Designing a minibinder against a Bacteroidota SV2A/B/C luminal domain-containing protein

The surface covered by the binder was a stretch of loops and short strands, mixing nonpolar, aromatic and charged side chains. It belonged to an SV2A/B/C luminal domain-containing protein from Bacteroidota. All structures and binding effects described here were computed, not measured.

The target sequence, possibly one domain of the protein: MYKNKAFDAQSWPLPDTEFENCTFTGCTFNQTDLSGFEFKDCSFHSCDLSMVKLEAAVLHGVLFENCKLIGTDFSKVSRFLFTISFRKSILDYCLFHKTNLKKTTFDHCSLRETIFAEADLTEAKFPQSDLTDATFEHCNLMSADFRTAQNYTIDTSQNRVKNARFAYPGVLGLLKHLGIALEND

The starting binder, a helical protein of 64 residues: SRYLIALQTGKFIFNFKVAKLIEKARREGLSEEEFQKEYERILERMAELFKESGIPLEKLFEPD

Predicted complex (target, then binder):
Amino acid sequence: MYKNKAFDAQSWPLPDTEFENCTFTGCTFNQTDLSGFEFKDCSFHSCDLSMVKLEAAVLHGVLFENCKLIGTDFSKVSRFLFTISFRKSILDYCLFHKTNLKKTTFDHCSLRETIFAEADLTEAKFPQSDLTDATFEHCNLMSADFRTAQNYTIDTSQNRVKNARFAYPGVLGLLKHLGIALEND
Amino acid sequence: SRYLIALQTGKFIFNFKVAKLIEKARREGLSEEEFQKEYERILERMAELFKESGIPLEKLFEPD
């Protein structure tokens, strides 16, 4: 186990599978297998974690800032104390199928083509994030905050949206599935 | 290997998106033309993802 360490431009493979209060900066771990790894109170800064395998990985209090996480599957992470946050990160094509994302913040993120199928996004926040072509199917979005989120399409007949917060013009994304003409007059 | 992990993940993403398209088609009664258009869009997006990951698109259609 590594505790309280900074890893700068660390090459794969990592020296251990358990890390607590560690920082990873400029690391290139794309397309690696992190299954069963444990990260507690860790942060990743300017790292590439695209298309990594996370089966049974423990992500407890993990921050991803300015990271590339393209095509990463979060659906099989350990549910044990799972808490993550994202800031200024690229999450395009991520999978969050059946993932517990309550109170999760996606701050200034790209979430293009990301799949939130059957996810719990209760009280999640998407400040300044791009949700172009993101999928929301059978999600719990109660009290989620979309006020500054952009380009979402959410079918309110398929998702629980009670008390969710929206603002103009993004709120028009609740109408896109209807096939209506939206005009600017 | 990194290649195999990325390929497995990409195949999962593709199959998940296609399964969701099939569900939508059954629920909404999509025409063959509408289905084909959305399927081709999925392929275009997978091509973008695989290009970023260094995997030839044709690998989606090969058995494991």

The binder's first helix lay across the target from Asn30 to Glu137, while its second met the target's Lys68, Tyr93, Glu113 and Asp133. Each trial was compared with the parent sequence, meaning the best design up to that point.

Trial 1 put leucine in place of Arg2 and asparagine in place of Arg41, and predicted binding was reduced. In the first helix, Arg2 had hydrogen-bonded to the backbone of the target's Asn30. In the second, Arg41 had formed salt bridges with the target's Glu113 and Asp133. The variant could not be placed reliably on the target, perhaps because neither replacement offered arginine's reach or charge.

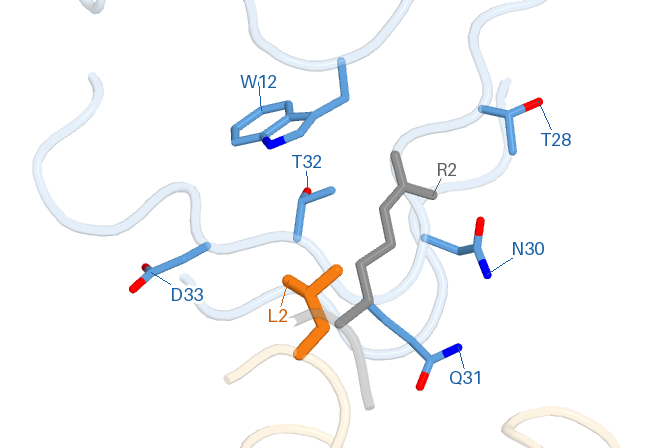
Leucine in place of Arg2 near the target's Asn30, Gln31 and Thr32, with the old side chain gray, the new one orange and target residues blue. Here and below, any dashes link polar atoms that lie close in one sampled model; the text goes by what most predictions agree on, which may be fewer bonds.

Trial 2 combined histidine in place of Phe16, arginine in place of Glu23, glutamine in place of Arg27 and aspartate in place of Glu52. It gave a poorer predicted binder. Phe16 had rested on the target's His97, Ile115 and Ala117, Glu23 had sat near the like-charged Glu137, Arg27 had grazed Gln158, and Glu52 had paired with Lys68. A more polar ring or a shorter acid might have fitted less well, but with no dependable model of the complex the cause stayed open.

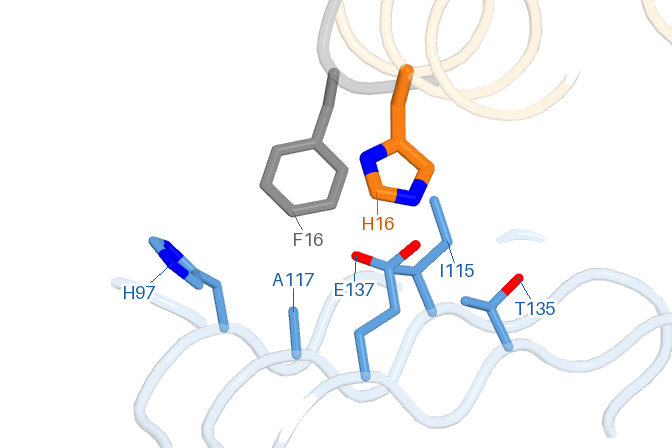
Histidine in place of Phe16, with the target's His97, Ile115 and Ala117.

Trial 3, with phenylalanine in place of Lys20, was predicted to bind far better. This first-helix lysine had formed a salt bridge with the target's Glu137. The ring instead lay against Ile115, Ala117 and Glu137, while the binder's Phe16 gave up Ile115 and Ala117, and its Glu23 no longer sat close to Glu137. Covering nonpolar surface was probably worth more than an exposed ion pair, which must compete with water. Phe20 entered the parent sequence.

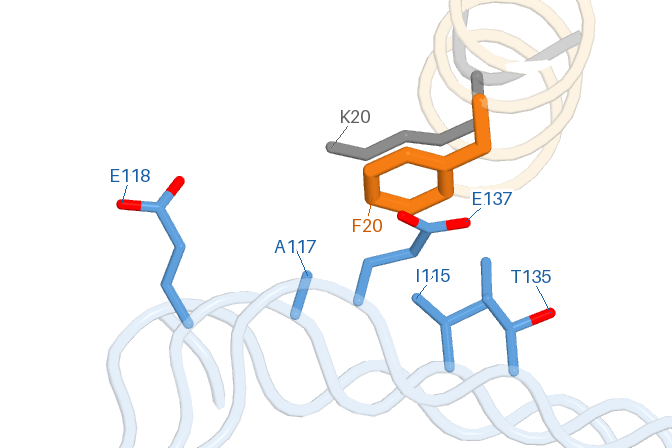
Phenylalanine in place of Lys20, with the target's Ile115, Ala117 and Glu137.

In trial 4, valine in place of Gly10 and arginine in place of Glu23 were predicted to improve binding. Glu23 by then had no lasting contact, whereas Arg23 formed a salt bridge with the target's Glu137, supplying the positive partner that Lys20 had once been. Gly10 had brushed the target's Met51, and Val10 made no consistent contact. Nearby, the binder's Phe20 shifted from Ile115 to Thr135, and Phe16 regained Ile115 and Ala117. The new charge pair was the likelier explanation, though untested alone. Both substitutions were kept.

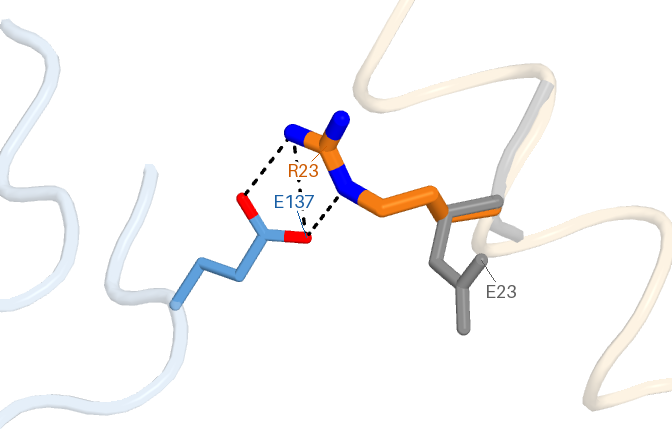
Arginine in place of Glu23, with the target's Glu137.

Trial 5 introduced arginine in place of Lys17 and tyrosine in place of Arg45, and was expected to reduce affinity sharply. Lys17 had touched the target's Tyr93 and Ile115 and engaged both the backbone and the charge of Glu113. Arg45, from the second helix, had paired with Glu113 and Asp133. No trustworthy binding arrangement emerged. Tyrosine removed a positive charge from this acidic patch, and arginine may have been too bulky for the lysine's niche.

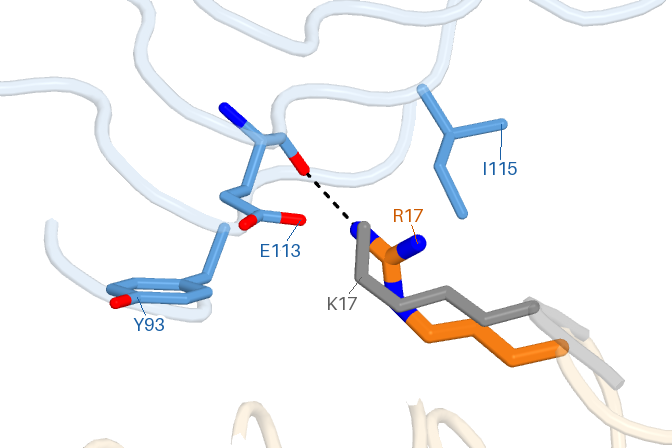
Arginine in place of Lys17, with the target's Tyr93, Glu113 and Ile115.

With tyrosine in place of Thr9 and leucine in place of Arg27, trial 6 yielded a much poorer predicted binder. Thr9 had leaned on the target's Met51, and Arg27, late in the first helix, had come to pair with Asp155 and touch Gln158. The variant's position on the target was uncertain, so crowding by the ring and loss of the salt bridge were only possible explanations.

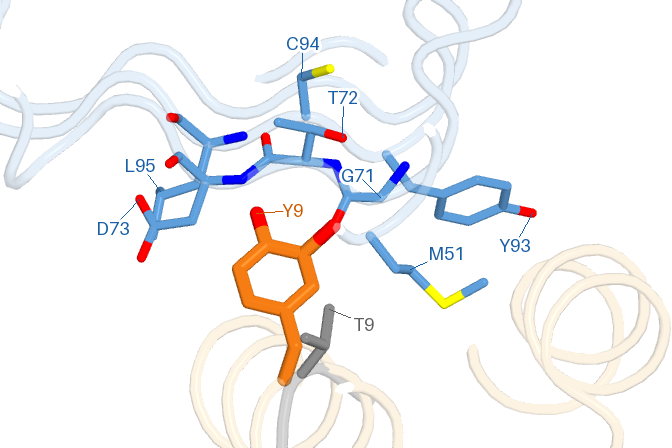
Tyrosine in place of Thr9, with the target's Met51, Gly71 and Asp73.

Trial 7 brought glycine in place of Ala6, isoleucine in place of Thr9, lysine in place of Phe12 and alanine in place of Ser53. Predicted binding was improved. Ile9 extended threonine's contact with the target's Met51 to Val52 and Asp73. Lys12 still lay against Leu95, as phenylalanine had, but added a salt bridge to Asp73 and a hydrogen bond to Ser75. Lysine's hydrocarbon stem and charged tip plausibly suited this boundary between nonpolar and polar surface. Gly6 loosened the contact with Gln31, and Ala53 preserved serine's contacts with Gln31 and Met51. All four were carried forward, their individual contributions unknown.

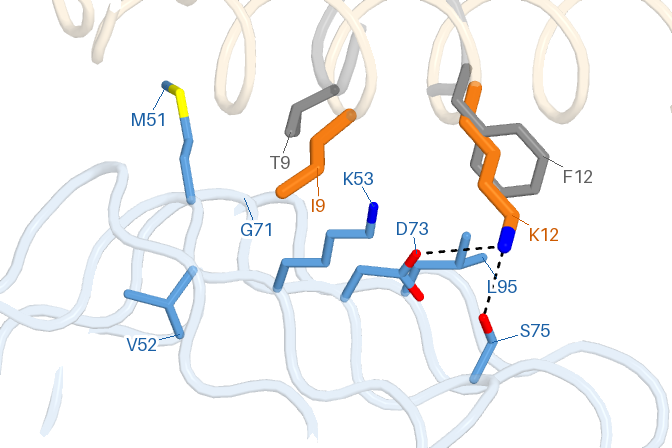
Isoleucine in place of Thr9 and lysine in place of Phe12, with the target's Met51, Val52, Asp73, Ser75 and Leu95.

Trial 8 tested serine in place of Arg2, and predicted binding was essentially unchanged. Arginine had hydrogen-bonded to the target's Asn30 and rested on Gln31, while serine only skimmed Gln31. The binder's Ile5 gained contact with the target's Lys53. Either this compensated or the hydrogen bonds at the helix tip contributed little. The parent sequence retained Arg2.

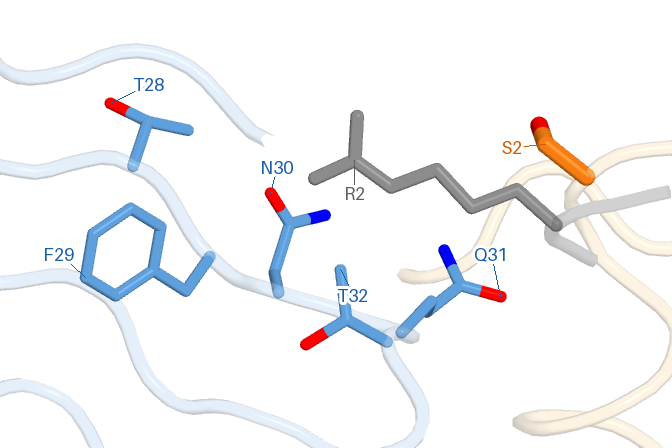
Serine in place of Arg2, with the target's Asn30, Gln31 and Thr32.

In trial 9, glutamate in place of Gln8 and phenylalanine in place of Leu57 produced a better predicted binder. Gln8 had scarcely reached the target's Lys53, but the similarly sized, negatively charged Glu8 formed a salt bridge with it. The binder's Ile5 and Ile9 also settled against that lysine. Position 57, in the third helix, had no persistent target contact either way, so the contacts pointed to Glu8, although an indirect effect remained possible. Both joined the parent sequence.

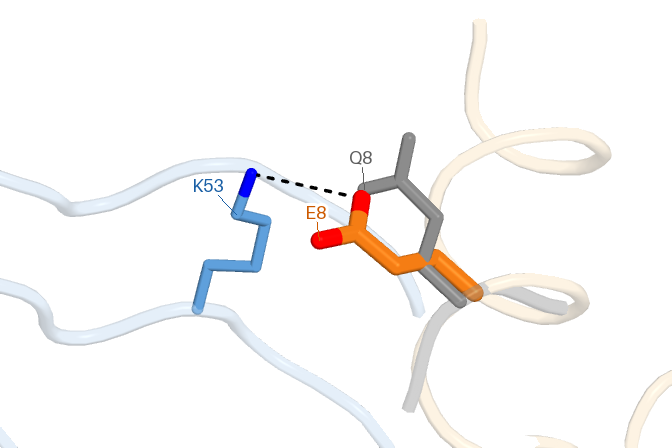
Glutamate in place of Gln8, with the target's Lys53.

Trial 10, with tyrosine in place of Phe16 and glutamate in place of Arg26, was predicted to bind about as well as the parent sequence. Phe16 had touched the target's Leu95, His97 and Ile115, of which Tyr16 kept only Ile115. Position 26 stayed clear of the target. The contacts did not explain why the loss cost so little, and neither substitution was adopted.

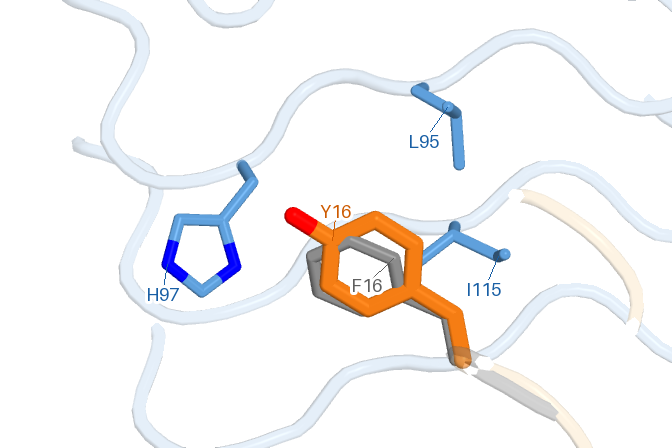
Tyrosine in place of Phe16, with the target's Leu95, His97 and Ile115.

Asparagine in place of Arg41 and isoleucine in place of Leu49, in trial 11, were predicted to impair binding. Asn41 lost arginine's salt bridges to the target's Glu113 and Asp133. Ile49, also in the second helix, kept leucine's contact with Tyr93 and added Met51. As in trial 1, a short neutral residue at position 41 accompanied a decline, suggesting that the acidic patch favored a long positive one.

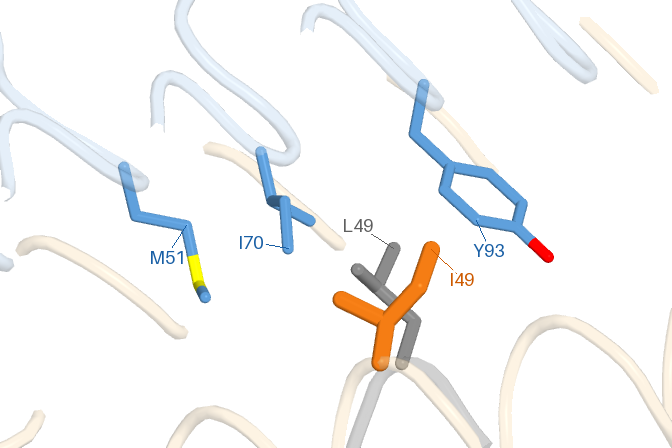
Isoleucine in place of Leu49, with the target's Met51, Ile70 and Tyr93.

Trial 12 placed glutamate in place of Ile9, phenylalanine in place of Lys12, lysine in place of Arg27 and glutamate in place of Arg45. Predicted binding was greatly reduced. The binder sat differently, with Glu9 pairing with the target's Lys68 but lying near the like-charged Asp48. Phe12 met Met51 and Gly71, lacking lysine's bridge to Asp73, and Lys27 paired with Glu137 instead of Asp155. Glu45 faced Glu113, turning an attraction into a likely repulsion.

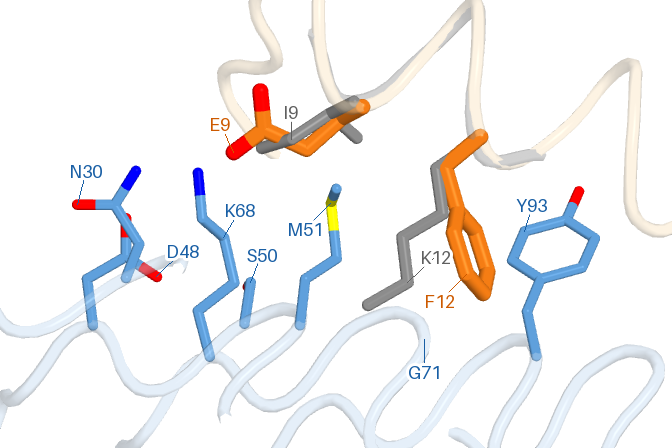
Glutamate in place of Ile9 and phenylalanine in place of Lys12, with the old binder superimposed on the new pose, near the target's Asp48, Met51, Lys68 and Gly71.

In trial 13, arginine in place of Phe20 and isoleucine in place of Arg45 were expected to reduce affinity. Arg20 kept the ring's contact with the target's Thr135 but lost Glu137. Ile45 still touched Tyr93 and Glu113, without arginine's salt bridge or the hydrogen bond to Tyr93. Either change could have mattered, since the design gave up both an aromatic face and a matched charge.

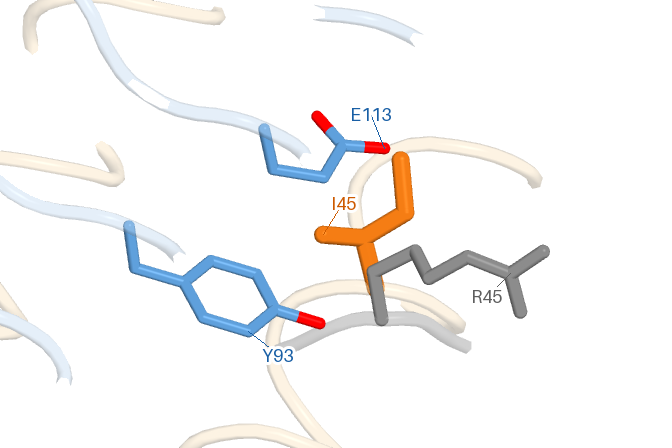
Isoleucine in place of Arg45, with the target's Tyr93 and Glu113.

Trial 14, carrying lysine in place of Arg2 and methionine in place of Leu49, was predicted to bind worse. Lys2 lost the hydrogen bonds to the target's Asn30 and Gln31, while Met49 kept Tyr93 and added Met51. The binder's Glu52 also lost its salt bridge with Lys68 and approached the target's acidic Asp92. Because serine had been tolerated at position 2, this second-helix rearrangement seemed the likelier cause.

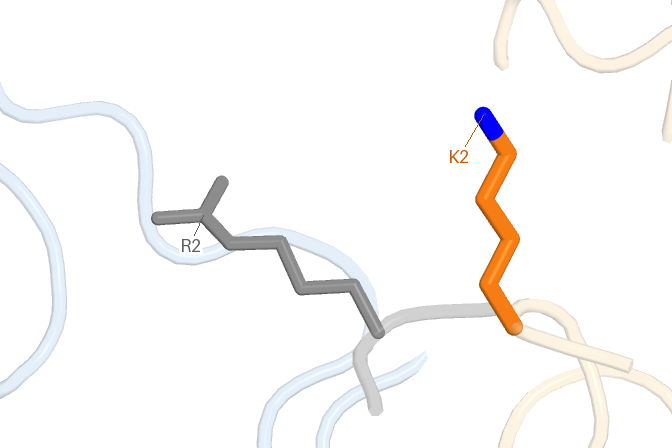
Lysine in place of Arg2, with the old binder superimposed on the new pose and no target residue near enough to draw.

Trial 15 used methionine in place of Phe20 and leucine in place of Ala53, giving a poorer predicted binder. Met20 kept the target's Thr135 and traded Glu137 for Ile115. Leu53 still touched Met51 but lost the backbone hydrogen bond to Gln31, and the binder's Arg27 parted from Asp155. A flexible chain may have replaced the flat ring poorly, or leucine may have been too large at the end of the second helix.

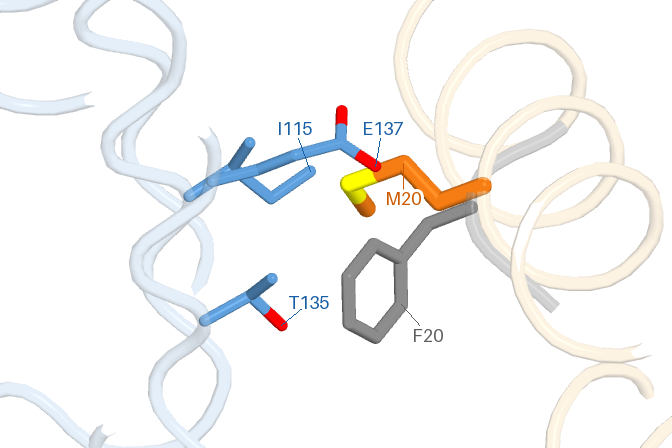
Methionine in place of Phe20, with the target's Ile115, Thr135 and Glu137.

In trial 16, phenylalanine in place of Ile9 and lysine in place of Arg23 were predicted to impair binding. Phe9 retained the target's Met51, Val52 and Lys53 and added Asp73, while Lys23 preserved the salt bridge to Glu137. The binder's Glu52 lost touch with Met51, but the contacts offered no clear explanation. A ring at position 9 had also accompanied the decline in trial 6, hinting at limited room.

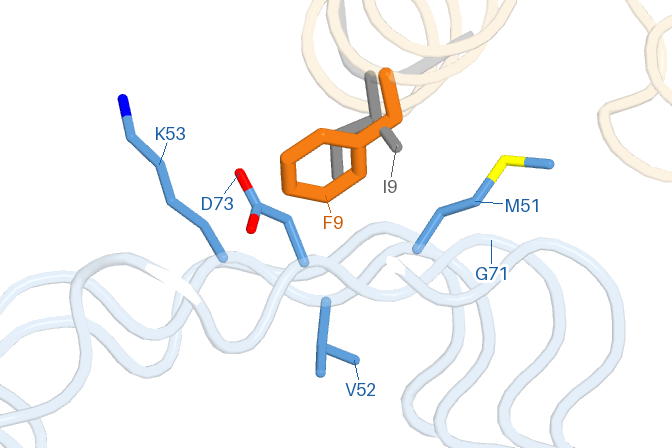
Phenylalanine in place of Ile9, with the target's Met51, Val52, Lys53 and Asp73.

The best design overall came from trial 9 and contained the substitutions of trials 3, 4, 7 and 9. It was predicted to bind far better than the starting binder, with a confidently modelled interface.

Its sequence: SRYLIGLEIVKKIFNFKVAFLIRKARREGLSEEEFQKEYERILERMAELFKEAGIPFEKLFEPD

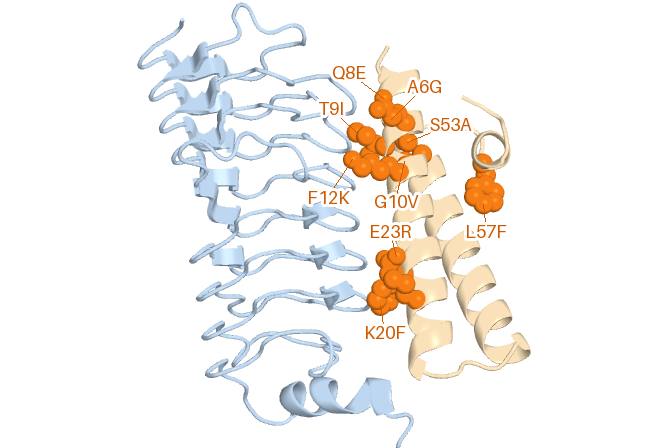
The whole final complex, with the target pale blue, the binder pale orange and side chains that differ from the start as orange spheres.

The predictions favored a first helix with nonpolar side chains along the target's strands and neighboring loops. The clearest case was phenylalanine at binder position 20, by the target's Thr135 and Glu137, which gave a large gain on its own. An aromatic ring at 16 over Ile115 and isoleucine at 9 against Met51 completed this face, with Leu49 of the second helix on the target's Tyr93.

Around that face they favored complementary charges, though this evidence came from combined substitutions. The binder's Lys17, Arg41 and Arg45 served the target's acidic Glu113 and Asp133 patch. Binder Lys12, Arg23 and Arg27 met the target's Asp73, Glu137 and Asp155, respectively, and binder Glu8 and Glu52 met its Lys53 and Lys68. Position 2 tolerated serine despite the lost hydrogen bonds. Designs fared worse in the predictions when they removed the positive charge at 41 or 45, replaced the ring at 20, or put a ring or an acid at 9.